# Interface substitutions in a minibinder against a helix-turn-helix regulator

The target was a helix-turn-helix transcriptional regulator from Pseudomonadota, possibly a single domain of the full protein. Its binding site combined a partly hydrophobic loop with a neighboring helix carrying acidic side chains.

Target sequence: MPIPVTPPRNHIRLALRTIRKACGLSQEAFALISSRTYVSTLERGLKSPTLNKIDELAEVMQIHPLTLLVLAYAEPGHLDECQKLMNQVTSELSRLTITD

Starting 93-residue minibinder: PSEALREVIRFLREQARRVKIPADKRAFRVQAEVLAEYAEEVEGVAEEARRIAREALRRAGGGDEEALAEAGREIYRRLPREVRRESIRRLRQ

Co-folded model of the target and the binder:
């Protein structure tokens, strides 16, 4: 299913590729959870994954799904942006619903 | 293993022989091995897994390979986490 060309809201395609390669995994390593071409399509920016798919991808890569998402929403190559994002999430959760 | 579980393992082994896409063949083979070795852990989902396999076979007709592969993925999703992690470990080798 083609996705209209629009500016991306996040860097999920880059984040997935980065973590997959860091884990030493080929795209075929995801065969338990996805069709042969799905990971390739996602890494080319042609598709957006559901939350369920994010969970499954993270399971194969043996990471927390938030690791993938934090990298997807942070500026690439900027660890301080990952930290700023995590601080923002903690602050928002504390204010909205979660107590220490 | 229960008759339901033996039927599921038989389904996975048969698909591992029949499907042509290498990644799917490997996934079916790994799943068949893991379910056989973790039979006690997976009995709780054996009836549902059998239902998934039977429906896929009914729909596949003349060799809808993707429908069979999707059935394998759906069975995987029903497995306990520890069994899924073992499947991942083997597939990553």
């Amino acid at each position: 299913m083609p996705i209209p060309v629009t500016p991306p809201r996040n860097h999920i395609r880059l984040a997935l590729r980065t973590i997959r390669k860091a884990c030493g995994l080929s795209q075929e390593a995801f065969a338990l959870i996805s069709s042969r071409t799905y990971v390739s399509t996602l890494e080319r920016g042609l598709k957006s994954p559901t939350l369920n798919k994010i969970d499954e991808l993270a399971e194969v890569m043996q990471i927390h799904p938030l690791t993938l998402l934090v990298l997807a929403y942070a500026e690439p190559g900027h660890l301080d942006e990952c930290q700023k994002l995590m601080n923002q999430v903690t602050s928002e959760l504390s204010r909205l619903t979660i107590t220490d | 293993p229960s008759e339901a579980l033996r039927e599921v393992i038989r389904f996975l082994r048969e698909q591992a022989r029949r499907v042509k896409i290498p990644a799917d063949k490997r996934a079916f083979r790994v799943q068949a091995e893991v379910l056989a070795e973790y039979a006690e852990e997976v009995e709780g989902v054996a009836e549902e897994a059998r239902r998934i396999a039977r429906e896929a076979l009914r729909r596949a007709g003349g060799g809808d390979e993707e429908a069979l592969a999707e059935a394998g993925r759906e069975i995987y999703r029903r497995l306990p986490r520890e069994v899924r992690r073992e499947s991942i470990r083997r597939l990553r080798q």

All structures and binding outcomes here were predicted by computation, and none came from an assay.

Initially, binder Q31, R73, Y76 and L91 gathered around L32 in the target loop. Binder R77 and R84 formed salt bridges with target E56 and E59, respectively, while binder I88 lay against E59 and V60. Each design was made from the best one so far, called the parent. Substitutions always refer to the binder.

## L91H and R92Q

The first design modeled L91H with R92Q, and the pair appeared to enhance binding. In binder helix 5, H91 kept the leucine's contact with target L32 and also reached A29. Q92 retained packing against target L25 and a hydrogen bond to the V60 backbone, but let go of Q62. Binder R73 also gained contact with target S35. Broader coverage around the loop may have helped, though neither substitution was isolated. Both were carried forward.

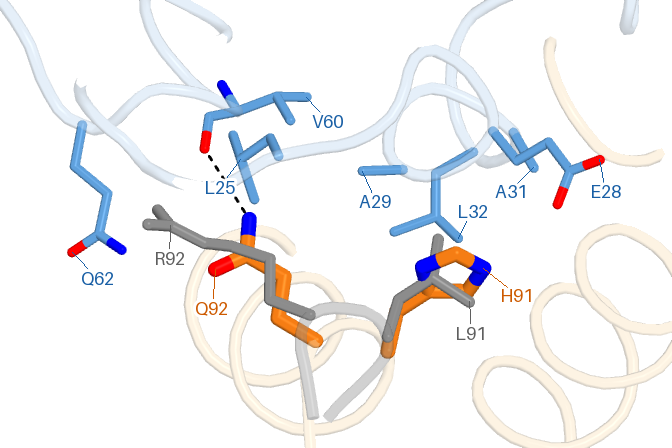
L91H and R92Q near target L25, A29, L32, V60 and Q62, with old side chains gray, new ones orange and target residues blue. Only one of the repeated predictions is pictured each time, with dashes for its possible hydrogen bonds; a bond that most other predictions lack is treated as absent in the text.

## D24Q and R73S

Predicted binding under D24Q and R73S was severely impaired. In helix 4, R73 had stretched along target L32 through S35, whereas serine only touched I33 and hydrogen-bonded to the L32 backbone. Binder position 24 grazed target A31 either way, so lost loop coverage seemed the likelier cause.

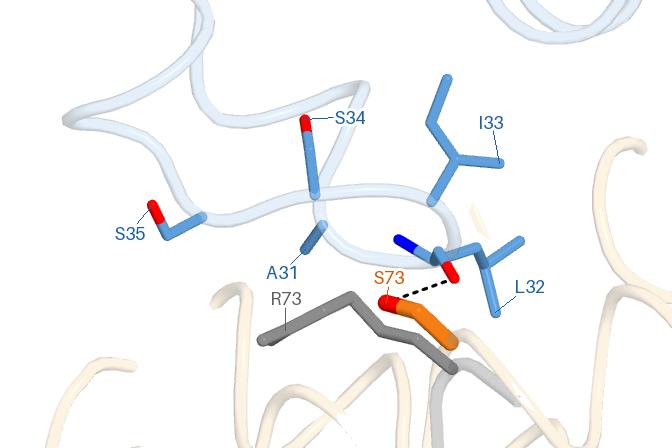
R73S beside target L32, I33, S34 and S35.

## I21L, A23R and R77P

Computationally, the binder carrying I21L, A23R and R77P bound less favorably than the parent. L21 still met target R36, and R23 extended beyond target E28 to A31, R36 and the S34 backbone. However, P77 lost the salt bridge to target E56 and the hydrogen bond to the I33 backbone, and binder Q31 left target L32. Those losses, perhaps with proline straining helix 4, apparently outweighed the gains.

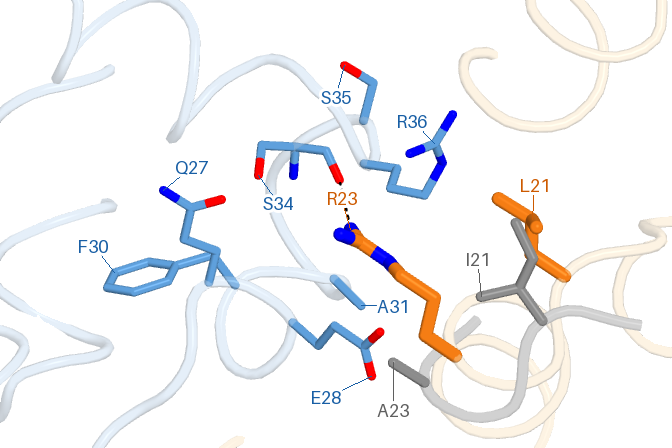
A23R and I21L near target E28, A31, S34 and R36.

## Q31I and Y76I

Applied to the parent, Q31I and Y76I strongly disfavored predicted binding. Both isoleucines touched target L32, but I76 lacked the tyrosine's packing on I33 and hydrogen bond to E59. Binder I88 picked up target L32, while binder A27 lost target A31. A short, branched side chain may have been a poor replacement for the broad ring.

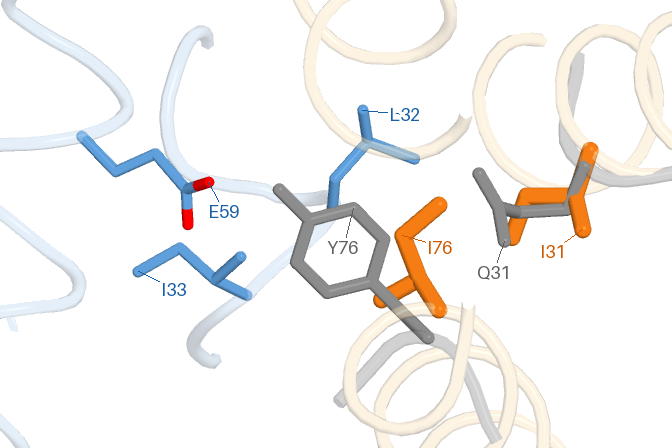
Y76I and Q31I with target L32, I33 and E59.

## E65D, A67I and Y76F

Relative to the parent, E65D, A67I and Y76F seemed to leave modeled complex formation about unchanged. Binder positions 65 and 67 made no persistent target contact. F76 gave up the hydrogen bond to target E59 but stayed against L32 and I33, suggesting that the ring mattered more than the hydroxyl. The parent was retained.

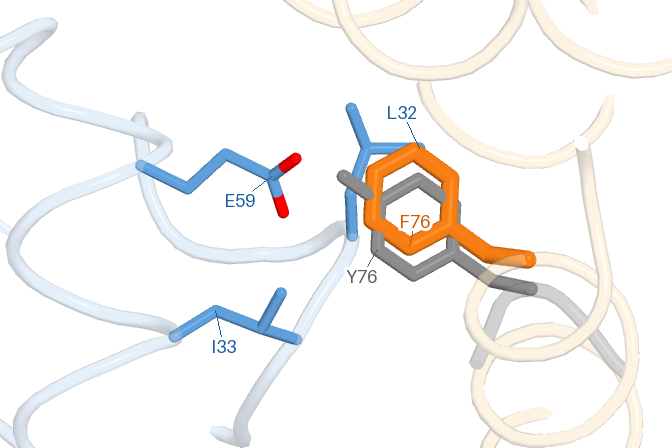
Y76F against target L32, I33 and E59.

## Y76F, E86R and H91S

This design modeled Y76F, E86R and H91S, which appeared to impair binding greatly. F76 again kept its ring contacts, and position 86 stayed off the interface. S91 lost target A29 and only brushed L32. Since Y76F had been tolerated before, suspicion fell on the small serine, although the charge reversal at 86 could have acted indirectly.

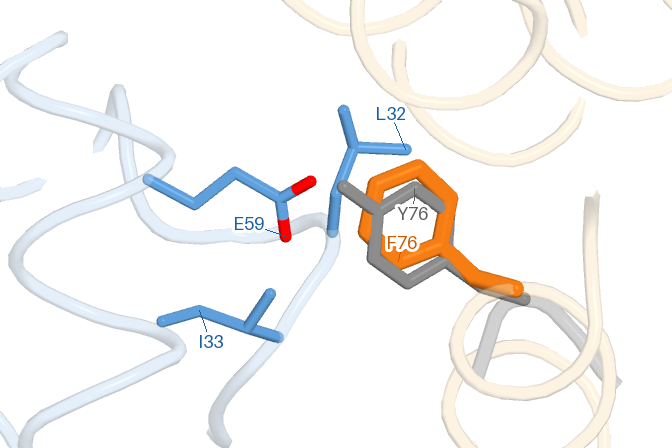
Y76F near target L32, I33 and E59.

## R73H, R77E and S87E

Binding under R73H, R77E and S87E was predicted to be much poorer. The binder could not be placed reliably, leaving its new contacts unknown. In the parent, R73 covered the target loop, R77 paired with target E56, and S87 skimmed L32. A glutamate facing E56 would plausibly have been repelled.

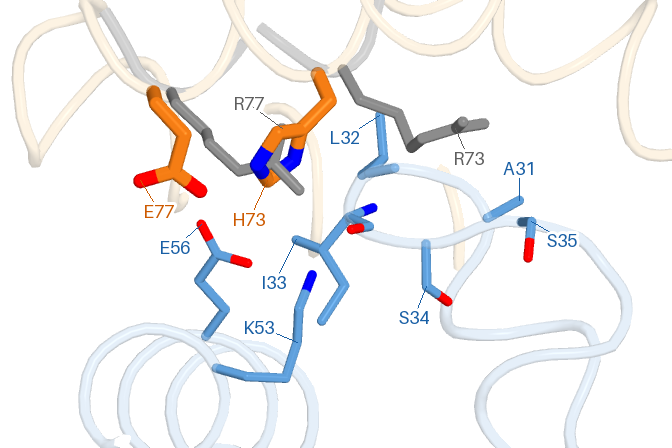
R73H and R77E laid onto the earlier design's pose, near target L32, I33, K53 and E56.

## A27Q and Y76R

In the calculations, the A27Q and Y76R design bound far less favorably than the parent. No dependable binding geometry emerged. Binder A27 had rested against target A31 and L32, and Y76 against L32 and I33, so added bulk at 27 or charge at 76 may have disrupted this nonpolar patch.

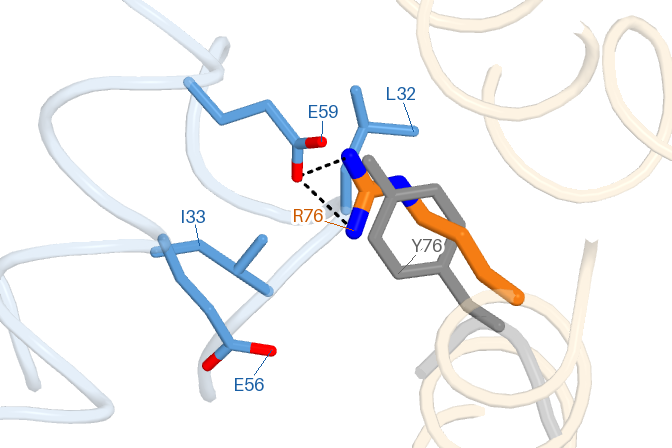
Y76R with target L32, I33, E56 and E59.

## I21D, A23S and R77K

Introducing I21D, A23S and R77K disfavored computed binding. D21, in a binder loop, exchanged packing on target R36 for a salt bridge, and S23 still touched E28. K77 preserved the salt bridge with target E56 but missed the I33 backbone. Matching charges was apparently not enough to make up for what was lost.

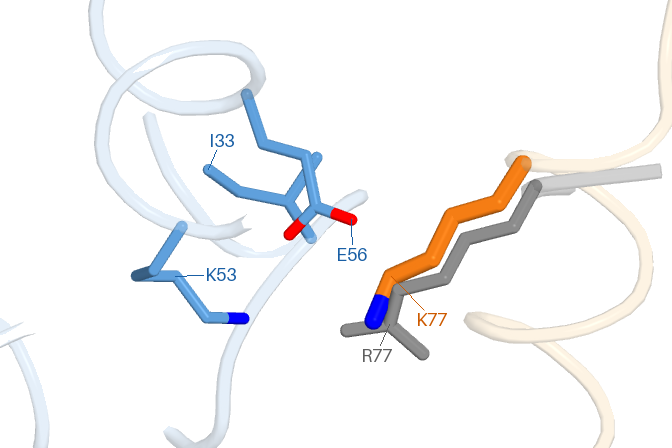
R77K beside target I33, K53 and E56.

## R77K and I88V

Compared with the parent, R77K and I88V seemed to disfavor modeled complex formation sharply. This time lysine lost both the target E56 salt bridge and the I33 hydrogen bond, while remaining near positively charged K53. The shorter V88 held target V60 but not E59. Both changes probably loosened the hold on the acidic helix.

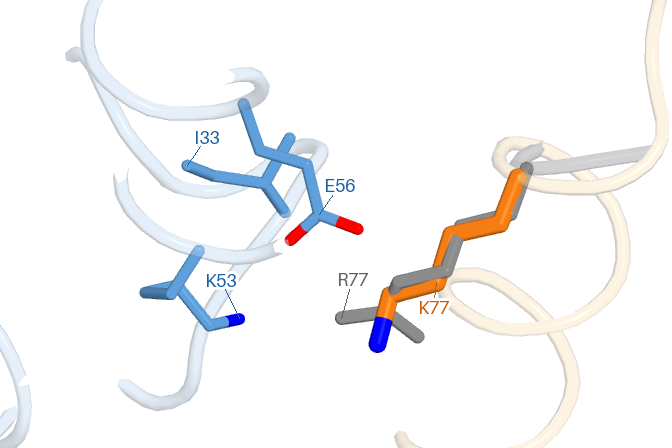
R77K with target I33, K53 and E56.

## R73N and R77K

Modeled together, R73N and R77K appeared to impair binding. K77 kept both of arginine's polar links here, to target I33 and E56. N73 hydrogen-bonded to the target A31 and L32 backbones and still touched I33 and S34, but no longer packed against L32 or S35. The new bonds may not have repaid the loss of arginine's long contact surface.

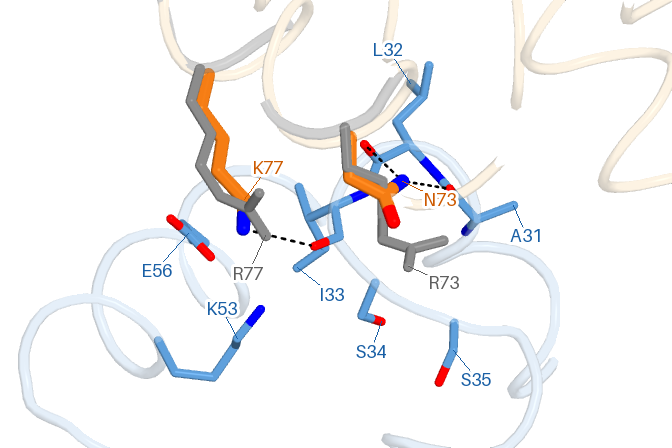
R73N and R77K near target A31, L32, I33, S35 and E56.

## A27L, R77Y and S87T

Expected binding under A27L, R77Y and S87T dropped steeply. The modeled complex was too uncertain to read contacts from. Leucine might have crowded target A31 and L32 where alanine had fitted, and tyrosine could not supply arginine's charge opposite target E56. Binder S87 had been only marginally involved.

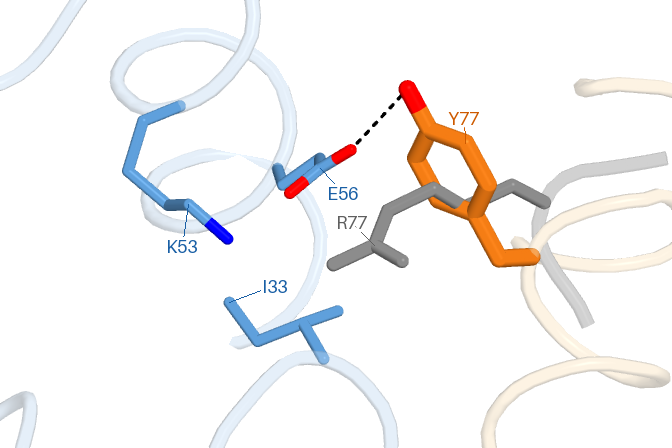
R77Y with target I33, K53 and E56.

## R73N and I88M

Computationally, the binder with R73N and I88M bound much less favorably than the parent. N73 again traded loop packing for backbone hydrogen bonds, while M88 kept target V60 but swapped E59 for L32. The penalty exceeded that of the earlier R73N design, hinting that isoleucine suited position 88 better than flexible methionine.

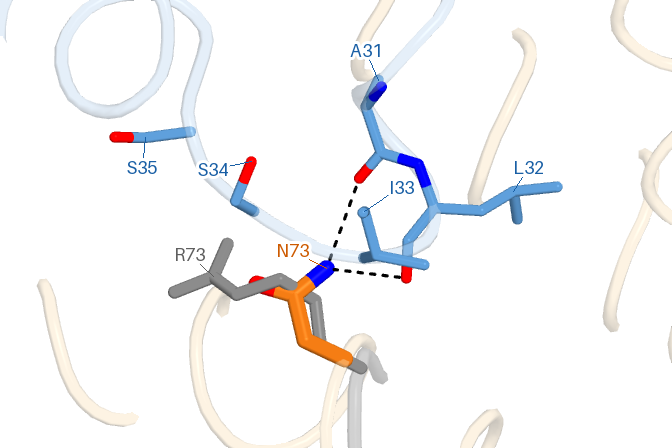
R73N along target A31 through S35.

## P22K, R81K and H91L

On the parent background, P22K, R81K and H91L heavily disfavored predicted binding. Position 22 remained without a lasting contact, and 81 only grazed target E59. Restoring L91 removed the target A29 contact, and binder R73 lost S35, undoing the first design's gains. That supported a role for histidine, although removing the proline at the start of helix 2 could also have mattered.

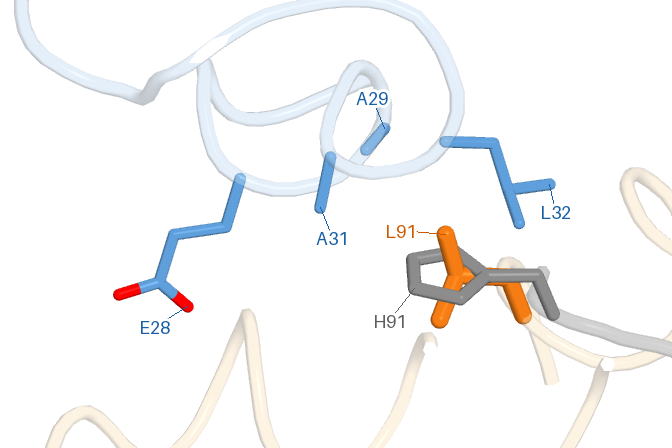
H91L near target E28, A29, A31 and L32.

## D24Y and Q92A

Relative to the parent, D24Y and Q92A seemed to disfavor computed complex formation. Y24 gained packing and a backbone hydrogen bond at target R36, and binder R73 exchanged its S35 contact for a bond to the S34 backbone. A92, however, reached neither target L25 nor V60. Releasing this end of helix 5 may have cost more than tyrosine added.

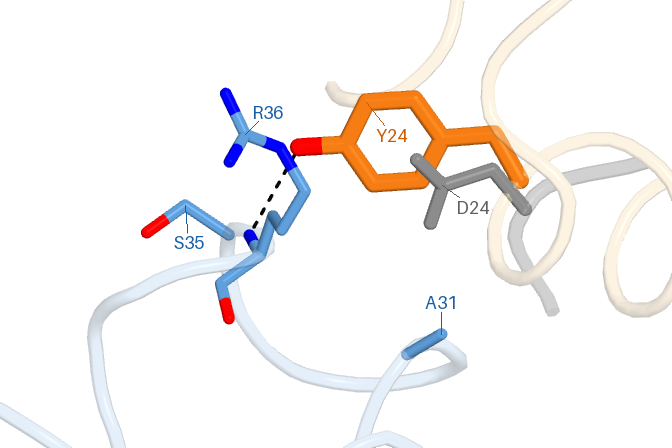
D24Y beside target A31, S35 and R36.

## D24N, E40P and Y76F

Here the model carried D24N, E40P and Y76F, and they appeared to enhance binding. N24 lost a faint contact with target A31, position 40 stayed off the interface, and F76 kept target L32 and I33 without the E59 hydrogen bond. These contacts did not explain the gain. With Y76F previously part of a neutral design, an indirect effect of the helix 2 substitutions was possible. All three entered the new parent.

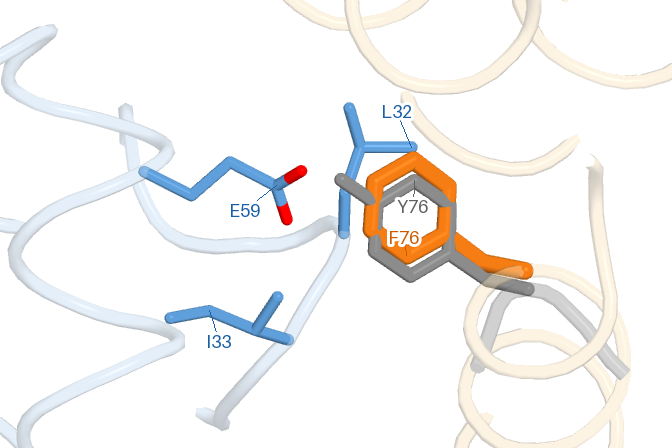
Y76F alongside target L32, I33 and E59.

## F76H, R77H and R84I

Predicted binding under F76H, R77H and R84I was greatly impaired against the new parent. The more polar H76 scarcely reached target L32 and I33. H77 made only a hydrogen bond to target E56, I84 lost the E59 salt bridge, and binder Q92 slipped off target L25. Hydrophobic packing and charge pairing seemed to have suffered together.

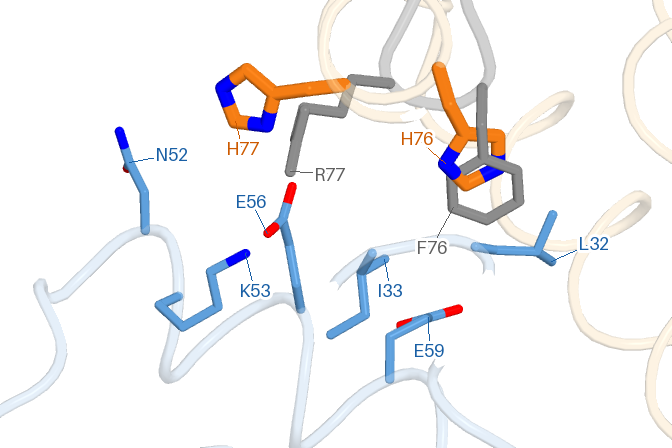
R77H and F76H near target L32, I33, E56 and E59.

## A23I, R84N and S87M

As computed, the A23I, R84N and S87M design bound far less favorably than the parent. I23 added target R36 to its E28 contact, M87 remained marginal at L32, and binder A27 lost target A31. Short, neutral N84 hardly reached target E59, making the missing salt bridge a likely contributor.

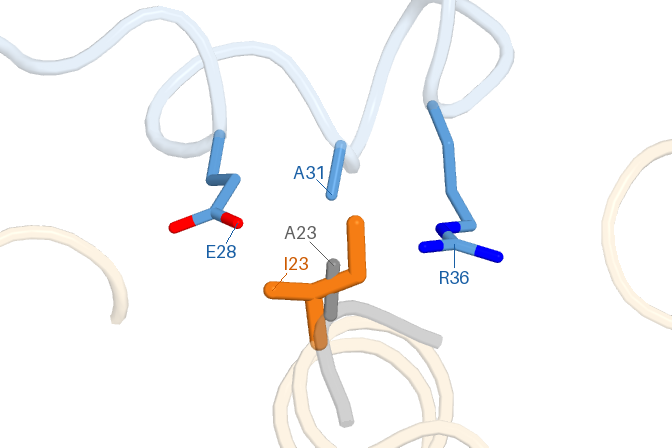
A23I with target E28, A31 and R36.

## R73H and R84L

Applied to the parent, R73H and R84L strongly disfavored modeled binding. No trustworthy arrangement of the complex was obtained. R73 had spanned the target loop and bonded to the A31 backbone, while R84 had paired with target E59, so replacing both plausibly weakened each half of the site.

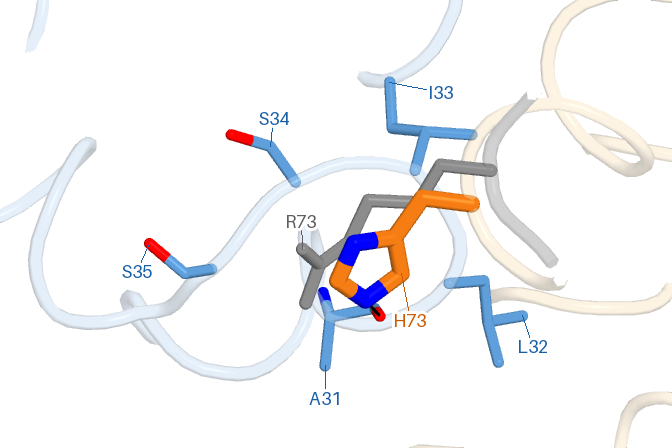
R73H with target A31 through S35.

## The final design: D24N, E40P, Y76F, L91H and R92Q

The best design overall combined L91H and R92Q with D24N, E40P and Y76F. Its predicted binding was far better than the starting design's, and its interface was modeled with confidence.

Final sequence: PSEALREVIRFLREQARRVKIPANKRAFRVQAEVLAEYAPEVEGVAEEARRIAREALRRAGGGDEEALAEAGREIFRRLPREVRRESIRRHQQ

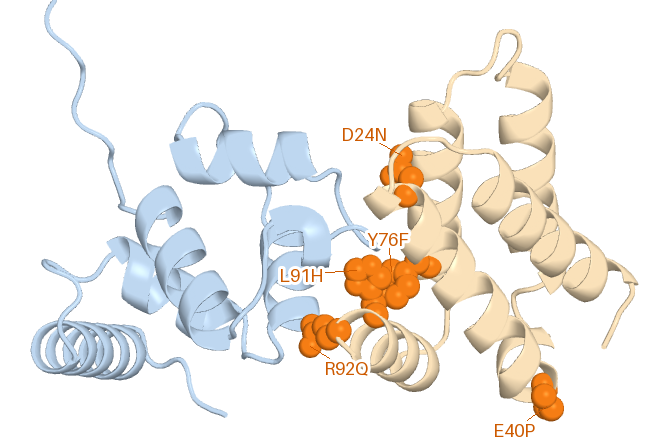
The final complex, with the target pale blue, the binder pale orange and side chains that differ from the start as orange spheres.

## What this target wants from a binder

Because substitutions always came in groups, these preferences are inferences. At the target loop, the predictions favored broad packing: phenylalanine or tyrosine at binder position 76 over L32 and I33, arginine at 73 along L32 through S35, and histidine at 91 against A29 and L32. Small alanine suited position 27, facing target A31.

At the acidic helix, they favored arginines at binder positions 77 and 84 opposite target E56 and E59, with isoleucine at 88 against E59 and V60. Glutamine at 92 was long and polar enough to reach target L25 and bond to the V60 backbone.

The predictions argued against shortening or neutralizing the three arginines, even using lysine at 77, and against enlarging position 27 or placing isoleucine, histidine or arginine at 76. Extra contacts near target R36 never rescued a design that gave up interactions elsewhere in the site.